Target, 4a-hydroxytetrahydrobiopterin dehydratase from Streptacidiphilus: MMREPLADAAVTQGLASAPGWSREGDSLVAAYKPGRDRVLAFYTALAALEDELNHHATVTILYGSVALRVNTHDAGDRITATDLRFAERVAALAKDLDVPNT

Starting nanobody (VHH): EVQLVESGGGLVQTGDSLRLSCAASGSKYEILNMAWFRQAPGKQRELVARVIFLTDITYADFAKVRFTISRDTAKQTVYLQMSSLRPEDTAVYYCAVKLLGLEYWGQGTQVTVSS

Backbone model:
């Protein structure tokens, strides 16, 4: 159902609802800068959200920054509506915790 | 489901202090965004103070000097210490949390400050 890859225009339109996210190839990407003293707590909240959504990103933590890359494996590693919903939810989480992009 | 229970309100006199408490329960996840709001009769609900993580605190201008927000992570509880209370502080005080993109509210506790 949500396993169908989206057309480029649909991805572009969907990203309007996920501030701080962009497309990179067949993935959606974002980066956040909670700072070193908050990075563990931020990742813990992010992981909880991933588990609630049953959808998990590639997460890279470098000092005080967190980078995410997500797509849908069972859609041939392409972008689906599930990825856009995930990006929206992560953007909302970051806003609620006052964690800026980049 | 997250449930919030406020306590510590009451009737006090100008110049008194009160400590409000809000206990959060029903979450298997740590709550990192907890806040106090208030609503006086005929007015819009307004932020009093918010704490994000443990120590990232925001106060409304009217609260900066007289009120202190704090939290007890082990109890999932947030407090509002109110000092030098004035009649204009009379309001229903609400606890609010944000968890995984959702917002939860308590039912509120009345604070009444008499002259």
């Amino acid at each position: 159902m949500m396993r169908e890859p989206l057309a480029d225009a649909a991805v572009t339109q969907g990203l309007a609802s996920a501030p701080g996210w962009s497309r990179e190839g067949d993935s959606l990407v974002a980066a956040y800068k909670p700072g070193r003293d908050r990075v563990l707590a931020f990742y813990t909240a992010l992981a909880a959200l991933e588990d609630e959504l049953n959808h998990h990103a590639t997460v890279t933590i470098l000092y005080g920054s967190v980078a995410l890359r997500v797509n849908t494996h069972d859609a041939g590693d392409r972008i689906t509506a599930t990825d856009l919903r995930f990006a929206e939810r992560v953007a909302a989480l970051a806003k609620d915790l006052d964690v800026p992009n980049t | 489901e997250v449930q919030l229970v406020e306590s510590g309100g009451g009737l006090v006199q100008t110049g008194d202090s009160l400590r409000l408490s809000c206990a959060a329960s029903g979450s298997k996840y740590e709550i990192l965004n907890m806040a106090w709001f208030r609503q006086a009769p005929g007015k819009q609900r307004e932020l009093v103070a918010r704490v994000i993580f443990l120590t990232d605190i925001t106060y409304a201008d009217f609260a900066k000097v007289r009120f202190t927000i704090s939290r007890d992570t082990a109890k999932q509880t947030v407090y509002l210490q109110m000092s030098s209370l004035r009649p204009e502080d009379t309001a229903v005080y609400y606890c609010a949390v944000k968890l995984l993109g959702l917002e939860y509210w308590g039912q509120g506790t009345q604070v009444t400050v008499s002259s």

The site was mostly helical. It combined nonpolar target residues (Ala41, Phe42, Ala45, Ala48, Leu49, Ala92, Leu93, Leu97) with charged ones (Arg38, Glu52, Arg89, Asp96), and a loop added Asp98 and Val99. Numbering is sequential along each chain, so the nanobody's numbers follow no antibody scheme.

Nothing here was measured; all structures and outcomes are computer predictions. A script chose the edits and applied them to the best binder so far, the baseline, which at first was the starting nanobody.

The first design, Tyr29→Asn + Leu32→Gln, sent computed binding sharply down. In the binder's CDR1, Tyr29 had rested against target Ala48 and Glu52, hydrogen bonding to the latter, while Leu32 had met target Ala41 and Leu97. The new design could not be placed reliably on the target. The two amides may have failed to reproduce that packing, but the edits could not be judged separately.

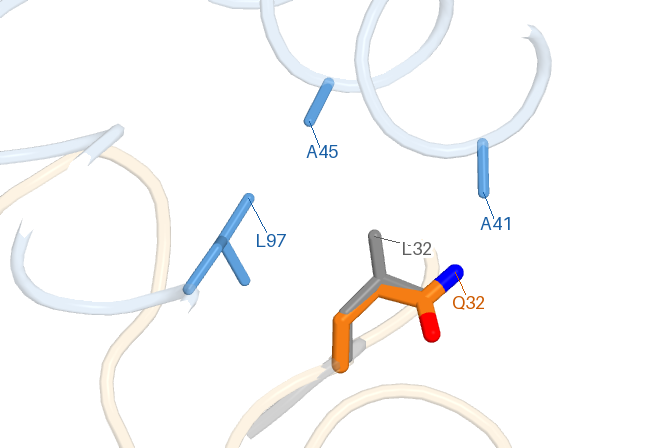
Binder Leu32→Gln beside target Ala41, Ala45 and Leu97, with the old side chain gray, the new one orange and target residues blue. Throughout, dashed lines are the polar contacts of just the one model drawn; some don't hold up in repeat predictions, and the text doesn't count them.

With Leu100→Tyr, computed binding also went far down. This CDR3 leucine had nestled against target Ala48, Leu49 and Glu52, and its backbone had hydrogen bonded to target Arg89. No dependable pose emerged for tyrosine, whose longer, rigid side chain probably fitted poorly between the helices.

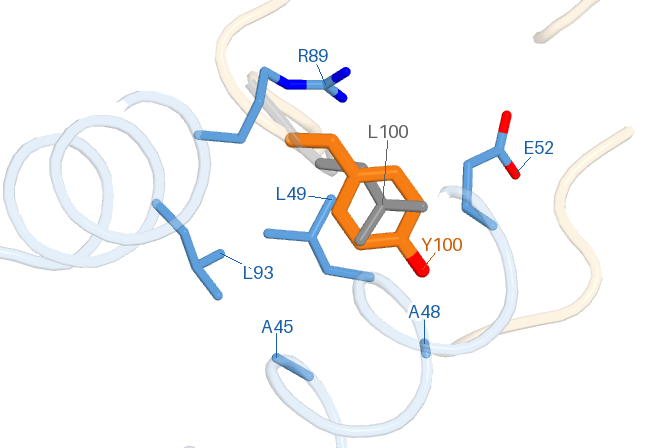
Binder Leu100→Tyr among target Ala48, Leu49, Glu52 and Arg89.

Tyr29→Lys + Ile52→Met took computed binding steeply down. Lysine could in principle pair with target Glu52, but it lacks the ring that had lain against target Ala48. In CDR2, binder Ile52 had touched target Leu97, and methionine is a more flexible substitute. The modelled complex became uncertain, and either edit could have been responsible.

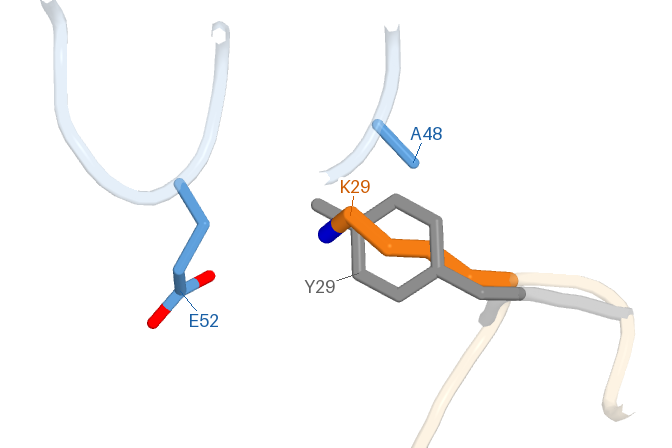
Binder Tyr29→Lys near target Ala48 and Glu52.

Leu32→Val brought computed binding a long way down. Valine is still hydrophobic, but it is shorter and branches next to the backbone, so it may have failed to reach target Ala41 and Leu97 as leucine had. There was no reliable pose to confirm this.

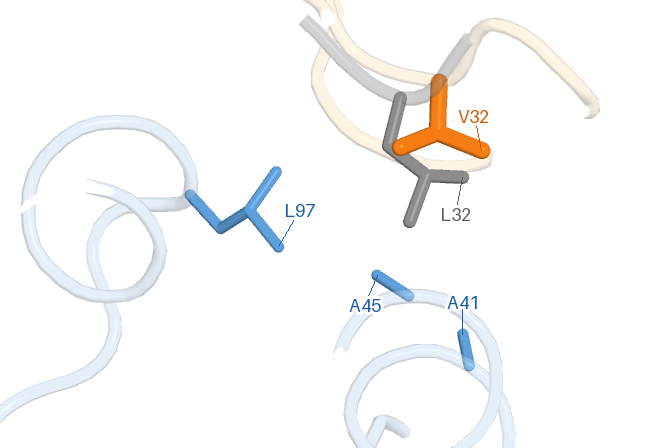
Binder Leu32→Val facing target Ala41, Ala45 and Leu97.

For Leu32→Ser + Leu100→Ile, computed binding again went down heavily. Serine removed most of the side chain that had met target Leu97, and isoleucine changed the shape presented to target Ala48 and Leu49. With two edits and no trustworthy placement, this design did not show whether isoleucine alone would be tolerated.

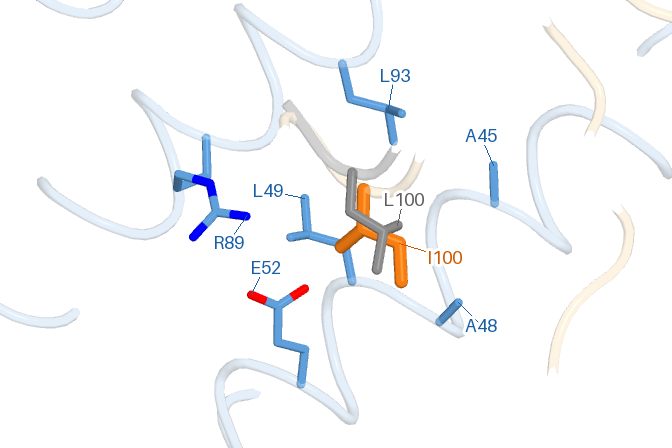
Binder Leu100→Ile with target Ala45, Ala48, Leu49 and Glu52.

After Asn33→Asp, computed binding went down. Binder Asn33 had hydrogen bonded to the backbone of target Asp96. Aspartate has nearly the same shape, but its side chain cannot donate a hydrogen bond and brings negative charge toward an acidic stretch of the target. Repulsion was a plausible cause, though the new pose was too doubtful to show it.

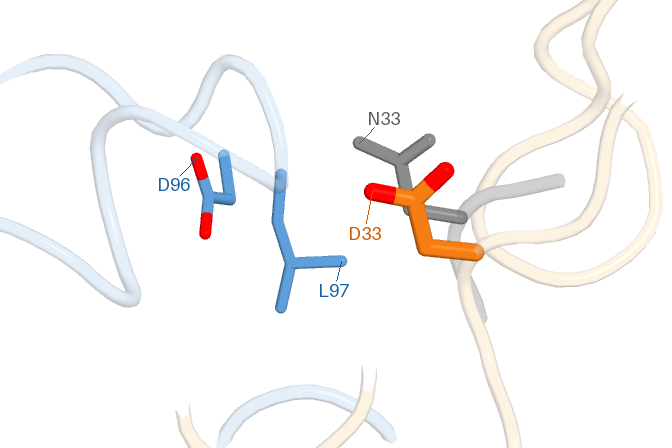
Binder Asn33→Asp next to target Asp96 and Leu97.

The pair Tyr29→Asn + Phe53→Tyr moved computed binding down as well. Binder Phe53, in CDR2, had sat among target Arg38, Ala41, Phe42, Leu97 and Val99. A hydroxyl may be awkward in that largely nonpolar patch, but the ring at binder position 29 was lost too, and the resulting contacts could not be trusted.

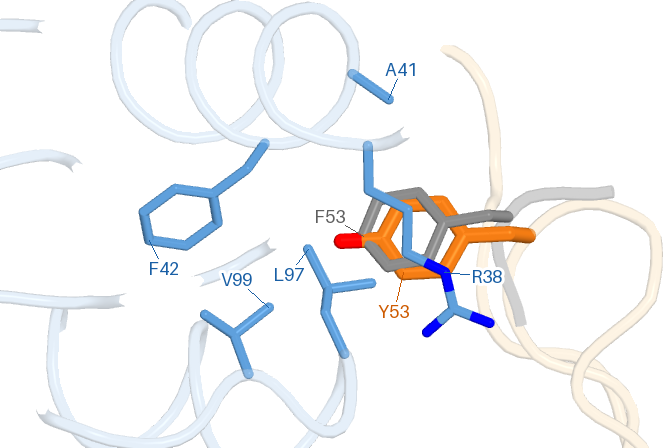
Binder Phe53→Tyr amid target Arg38, Ala41, Phe42, Leu97 and Val99.

Lys98→Trp left computed binding about level. Binder Lys98, in CDR3, had both leaned on target Asp96 and formed a salt bridge with it. Tryptophan kept the packing and gave up the charge pair. Either the salt bridge contributed little, as is common when water competes for both charges, or the broad ring made up for its loss. The edit was not kept.

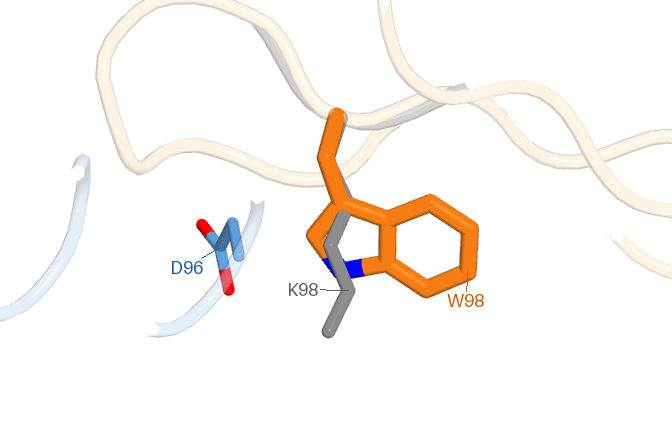
Binder Lys98→Trp alongside target Asp96.

Leu100→Trp drove computed binding far down, leaving no convincing pose. As with tyrosine, an aromatic ring had replaced the leucine lying against target Ala48, Leu49 and Glu52. The two single edits together suggested limited room there. An oversized side chain could also have pushed the loop out of reach of its backbone hydrogen bond to target Arg89.

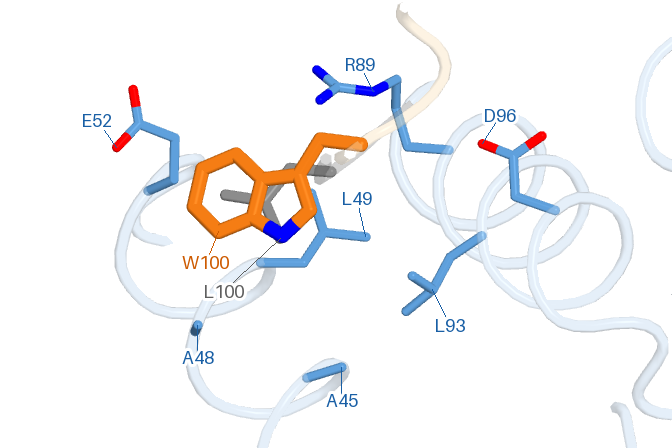
Binder Leu100→Trp surrounded by target Ala45, Ala48, Leu49, Arg89 and Leu93.

With Tyr29→Ala + Phe53→Tyr, computed binding went down by a wide margin. Alanine stripped away both the ring that had met target Ala48 and the hydroxyl available to target Glu52, while position 53 again brought a polar tip toward target Phe42 and Leu97. The binder's placement was unresolved. The fall was larger than with asparagine at position 29 in the same pairing, hinting that side chain size or polarity mattered there.

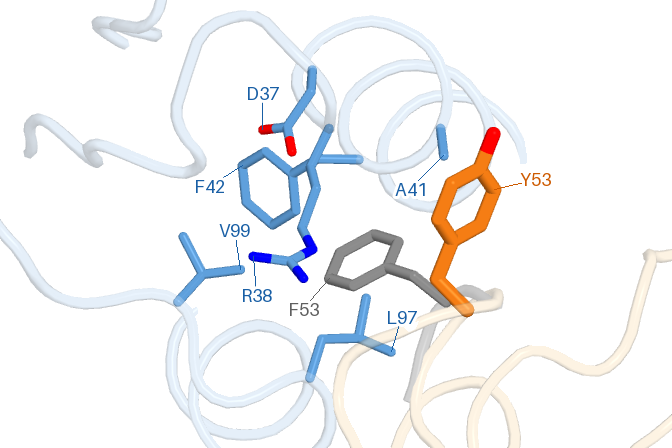
Binder Phe53→Tyr, with the variant laid onto the earlier design's pose, near target Arg38, Ala41, Phe42, Leu97 and Val99.

Leu32→His made essentially no difference to computed binding. Where leucine had pressed against target Ala41 and Leu97, histidine only grazed those two and Ala45. Set beside the valine result, this suggested that length and shape mattered more here than hydrophobicity: histidine, like leucine, branches one carbon farther out than valine does. The starting nanobody remained the baseline.

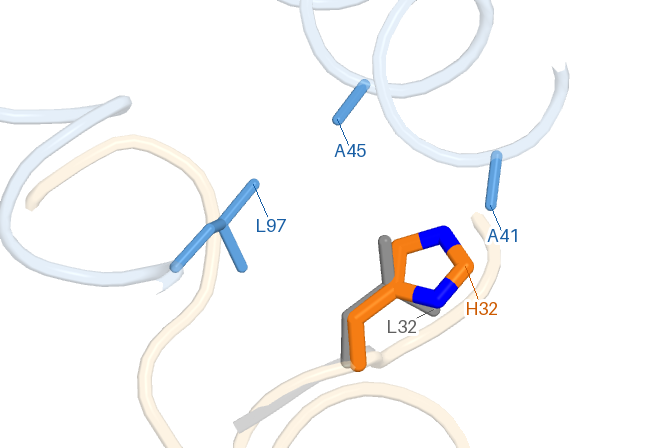
Binder Leu32→His opposite target Ala41, Ala45 and Leu97.

In the design carrying Tyr29→His + Gly101→Tyr, computed binding went down. Histidine kept a ring at position 29, but a shorter one that may not have reached target Glu52. Binder Gly101 had only brushed target Asp96, and a tyrosine there added bulk and restricted the backbone right beside Leu100. No clear binding geometry emerged to tell these explanations apart.

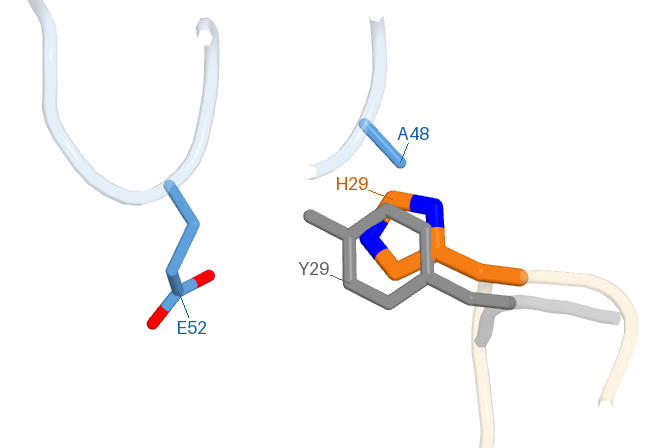
Binder Tyr29→His by target Ala48 and Glu52.

Asn33→Gly + Asp56→Glu sent computed binding up, and both edits entered the baseline. Glycine gave up the hydrogen bond to the backbone of target Asp96 and made only slight contact with target Leu97. In CDR2, Asp56 had scarcely reached target Arg38, whereas glutamate, one methylene longer, lay against it and formed a salt bridge. Elsewhere, binder Arg50 gained a salt bridge to target Asp98, and binder Leu102 settled against target Arg89. The longer acid may have helped directly, and glycine may have let the loops shift, but neither edit was tested alone. The Asn33 hydrogen bond was dispensable in this setting, which fitted the idea that aspartate had been hurt by its charge.

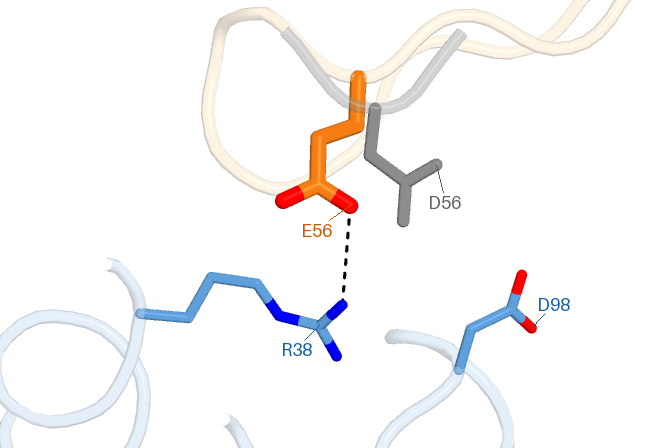
Binder Asp56→Glu with target Arg38 and Asp98.

Arg50→Lys moved computed binding up again and was carried forward. Lysine at this CDR2 position kept the salt bridge that arginine had made with target Asp98, while binder Glu56 lost its close packing against target Arg38. The slimmer cation may have fitted more easily, but the contacts did not explain the gain.

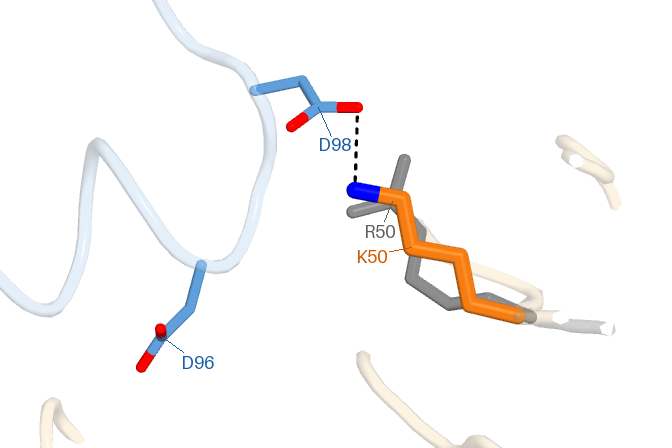
Binder Arg50→Lys near target Asp96 and Asp98.

On that baseline, Phe53→Ser + Lys98→His pulled computed binding sharply down. Serine removed the ring that had covered target Arg38, Ala41, Leu97 and Val99, and histidine, being mostly neutral, was unlikely to preserve the salt bridge to target Asp96. The complex could no longer be modelled with confidence. Since tryptophan had earlier replaced Lys98 at no clear cost, the missing phenylalanine was the likelier cause, though it was not isolated.

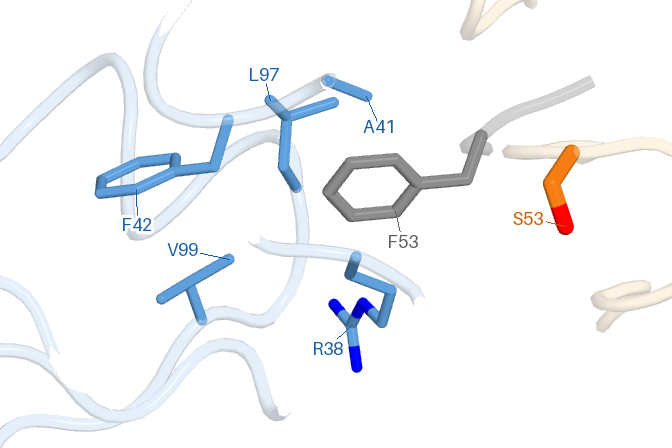
Binder Phe53→Ser, with the variant laid onto the earlier design's pose, beside target Arg38, Ala41, Phe42, Leu97 and Val99.

After Phe53→Leu + Leu100→Ser, computed binding was far down too, and the pose was uncertain. Leucine offered less surface than phenylalanine to the patch around target Ala41 and Leu97, and serine could hardly replace leucine against target Ala48 and Leu49. Shrinking two hydrophobic contacts at once probably removed too much buried surface, with each edit's share unknown.

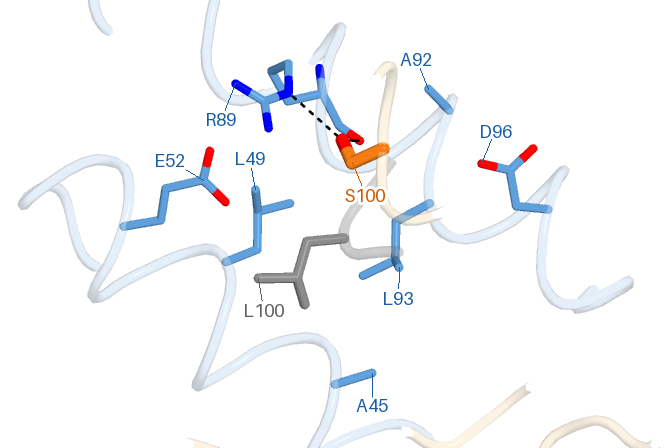
Binder Leu100→Ser among target Ala45, Leu49, Glu52, Arg89 and Leu93.

With Lys98→Phe, computed binding went a long way up, giving a new baseline. Phenylalanine stayed against target Asp96 without the salt bridge. Binder Glu103 also came into contact with that aspartate, putting two negative charges close together, which would normally be unfavorable. These contacts did not account for so large a gain. A compact ring may have supported CDR3 or been easier to bury than lysine. Tryptophan had brought no such benefit, but it was tried on an earlier baseline, so either ring size or the surrounding edits could have made the difference.

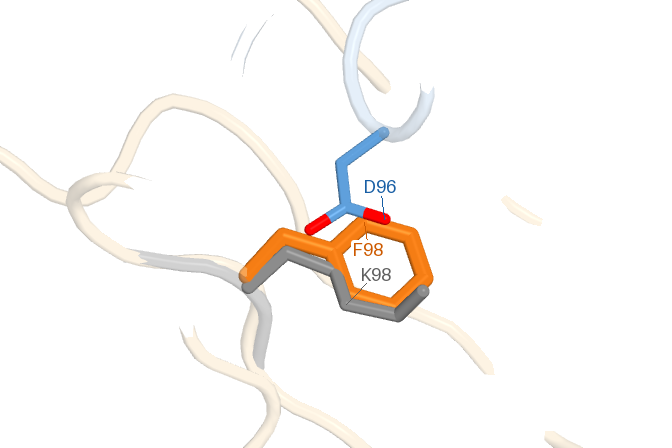
Binder Lys98→Phe next to target Asp96.

Leu32→Arg took computed binding steeply down and was discarded. Leucine had rested on target Leu97; arginine instead lay against target Thr44 and Ala45 and hydrogen bonded to the backbone of Ala41. Binder Leu100 also lost its contact with target Ala45 and gained one with Glu52. The new hydrogen bond probably could not repay the cost of placing a long, charged side chain on a nonpolar surface and disturbing the neighboring packing.

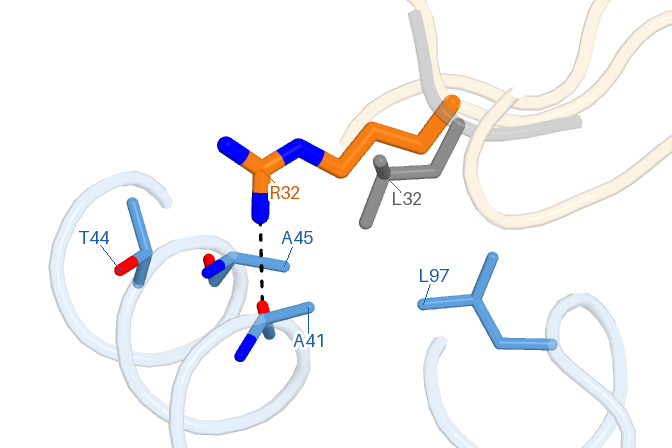
Binder Leu32→Arg with target Ala41, Thr44, Ala45 and Leu97.

The best design overall carried Asn33→Gly + Arg50→Lys + Asp56→Glu + Lys98→Phe. Its computed binding was far up from the start, and its interface was predicted with confidence.

Final nanobody: EVQLVESGGGLVQTGDSLRLSCAASGSKYEILGMAWFRQAPGKQRELVAKVIFLTEITYADFAKVRFTISRDTAKQTVYLQMSSLRPEDTAVYYCAVFLLGLEYWGQGTQVTVSS

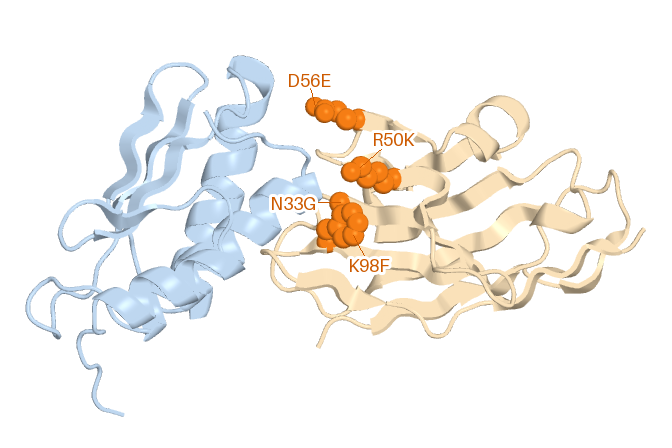
The whole final complex, with the target pale blue, the binder pale orange and the side chains that differ from the start as orange spheres.

For this target, the predictions favored a closely fitted hydrophobic center: binder Phe53 against target Ala41, Phe42, Leu97 and Val99, binder Leu32 and Ile52 on target Leu97, and binder Leu100 on target Ala45, Ala48 and Leu49, with its backbone bonded to Arg89. Binder Tyr29 added a ring and a hydrogen bond at target Glu52, and binder Leu102 covered target Arg89. Every design replacing Tyr29 or Phe53 lost computed binding, although each also carried a second edit.

Around that center, the predictions favored lysine at binder position 50 for target Asp98, glutamate at 56 for target Arg38 (tested only together with glycine at 33), and phenylalanine over lysine at 98, even though it faced an aspartate. They argued against large aromatics at binder position 100, aspartate at 33, and either a short valine or a long, charged arginine at 32, where histidine was tolerated.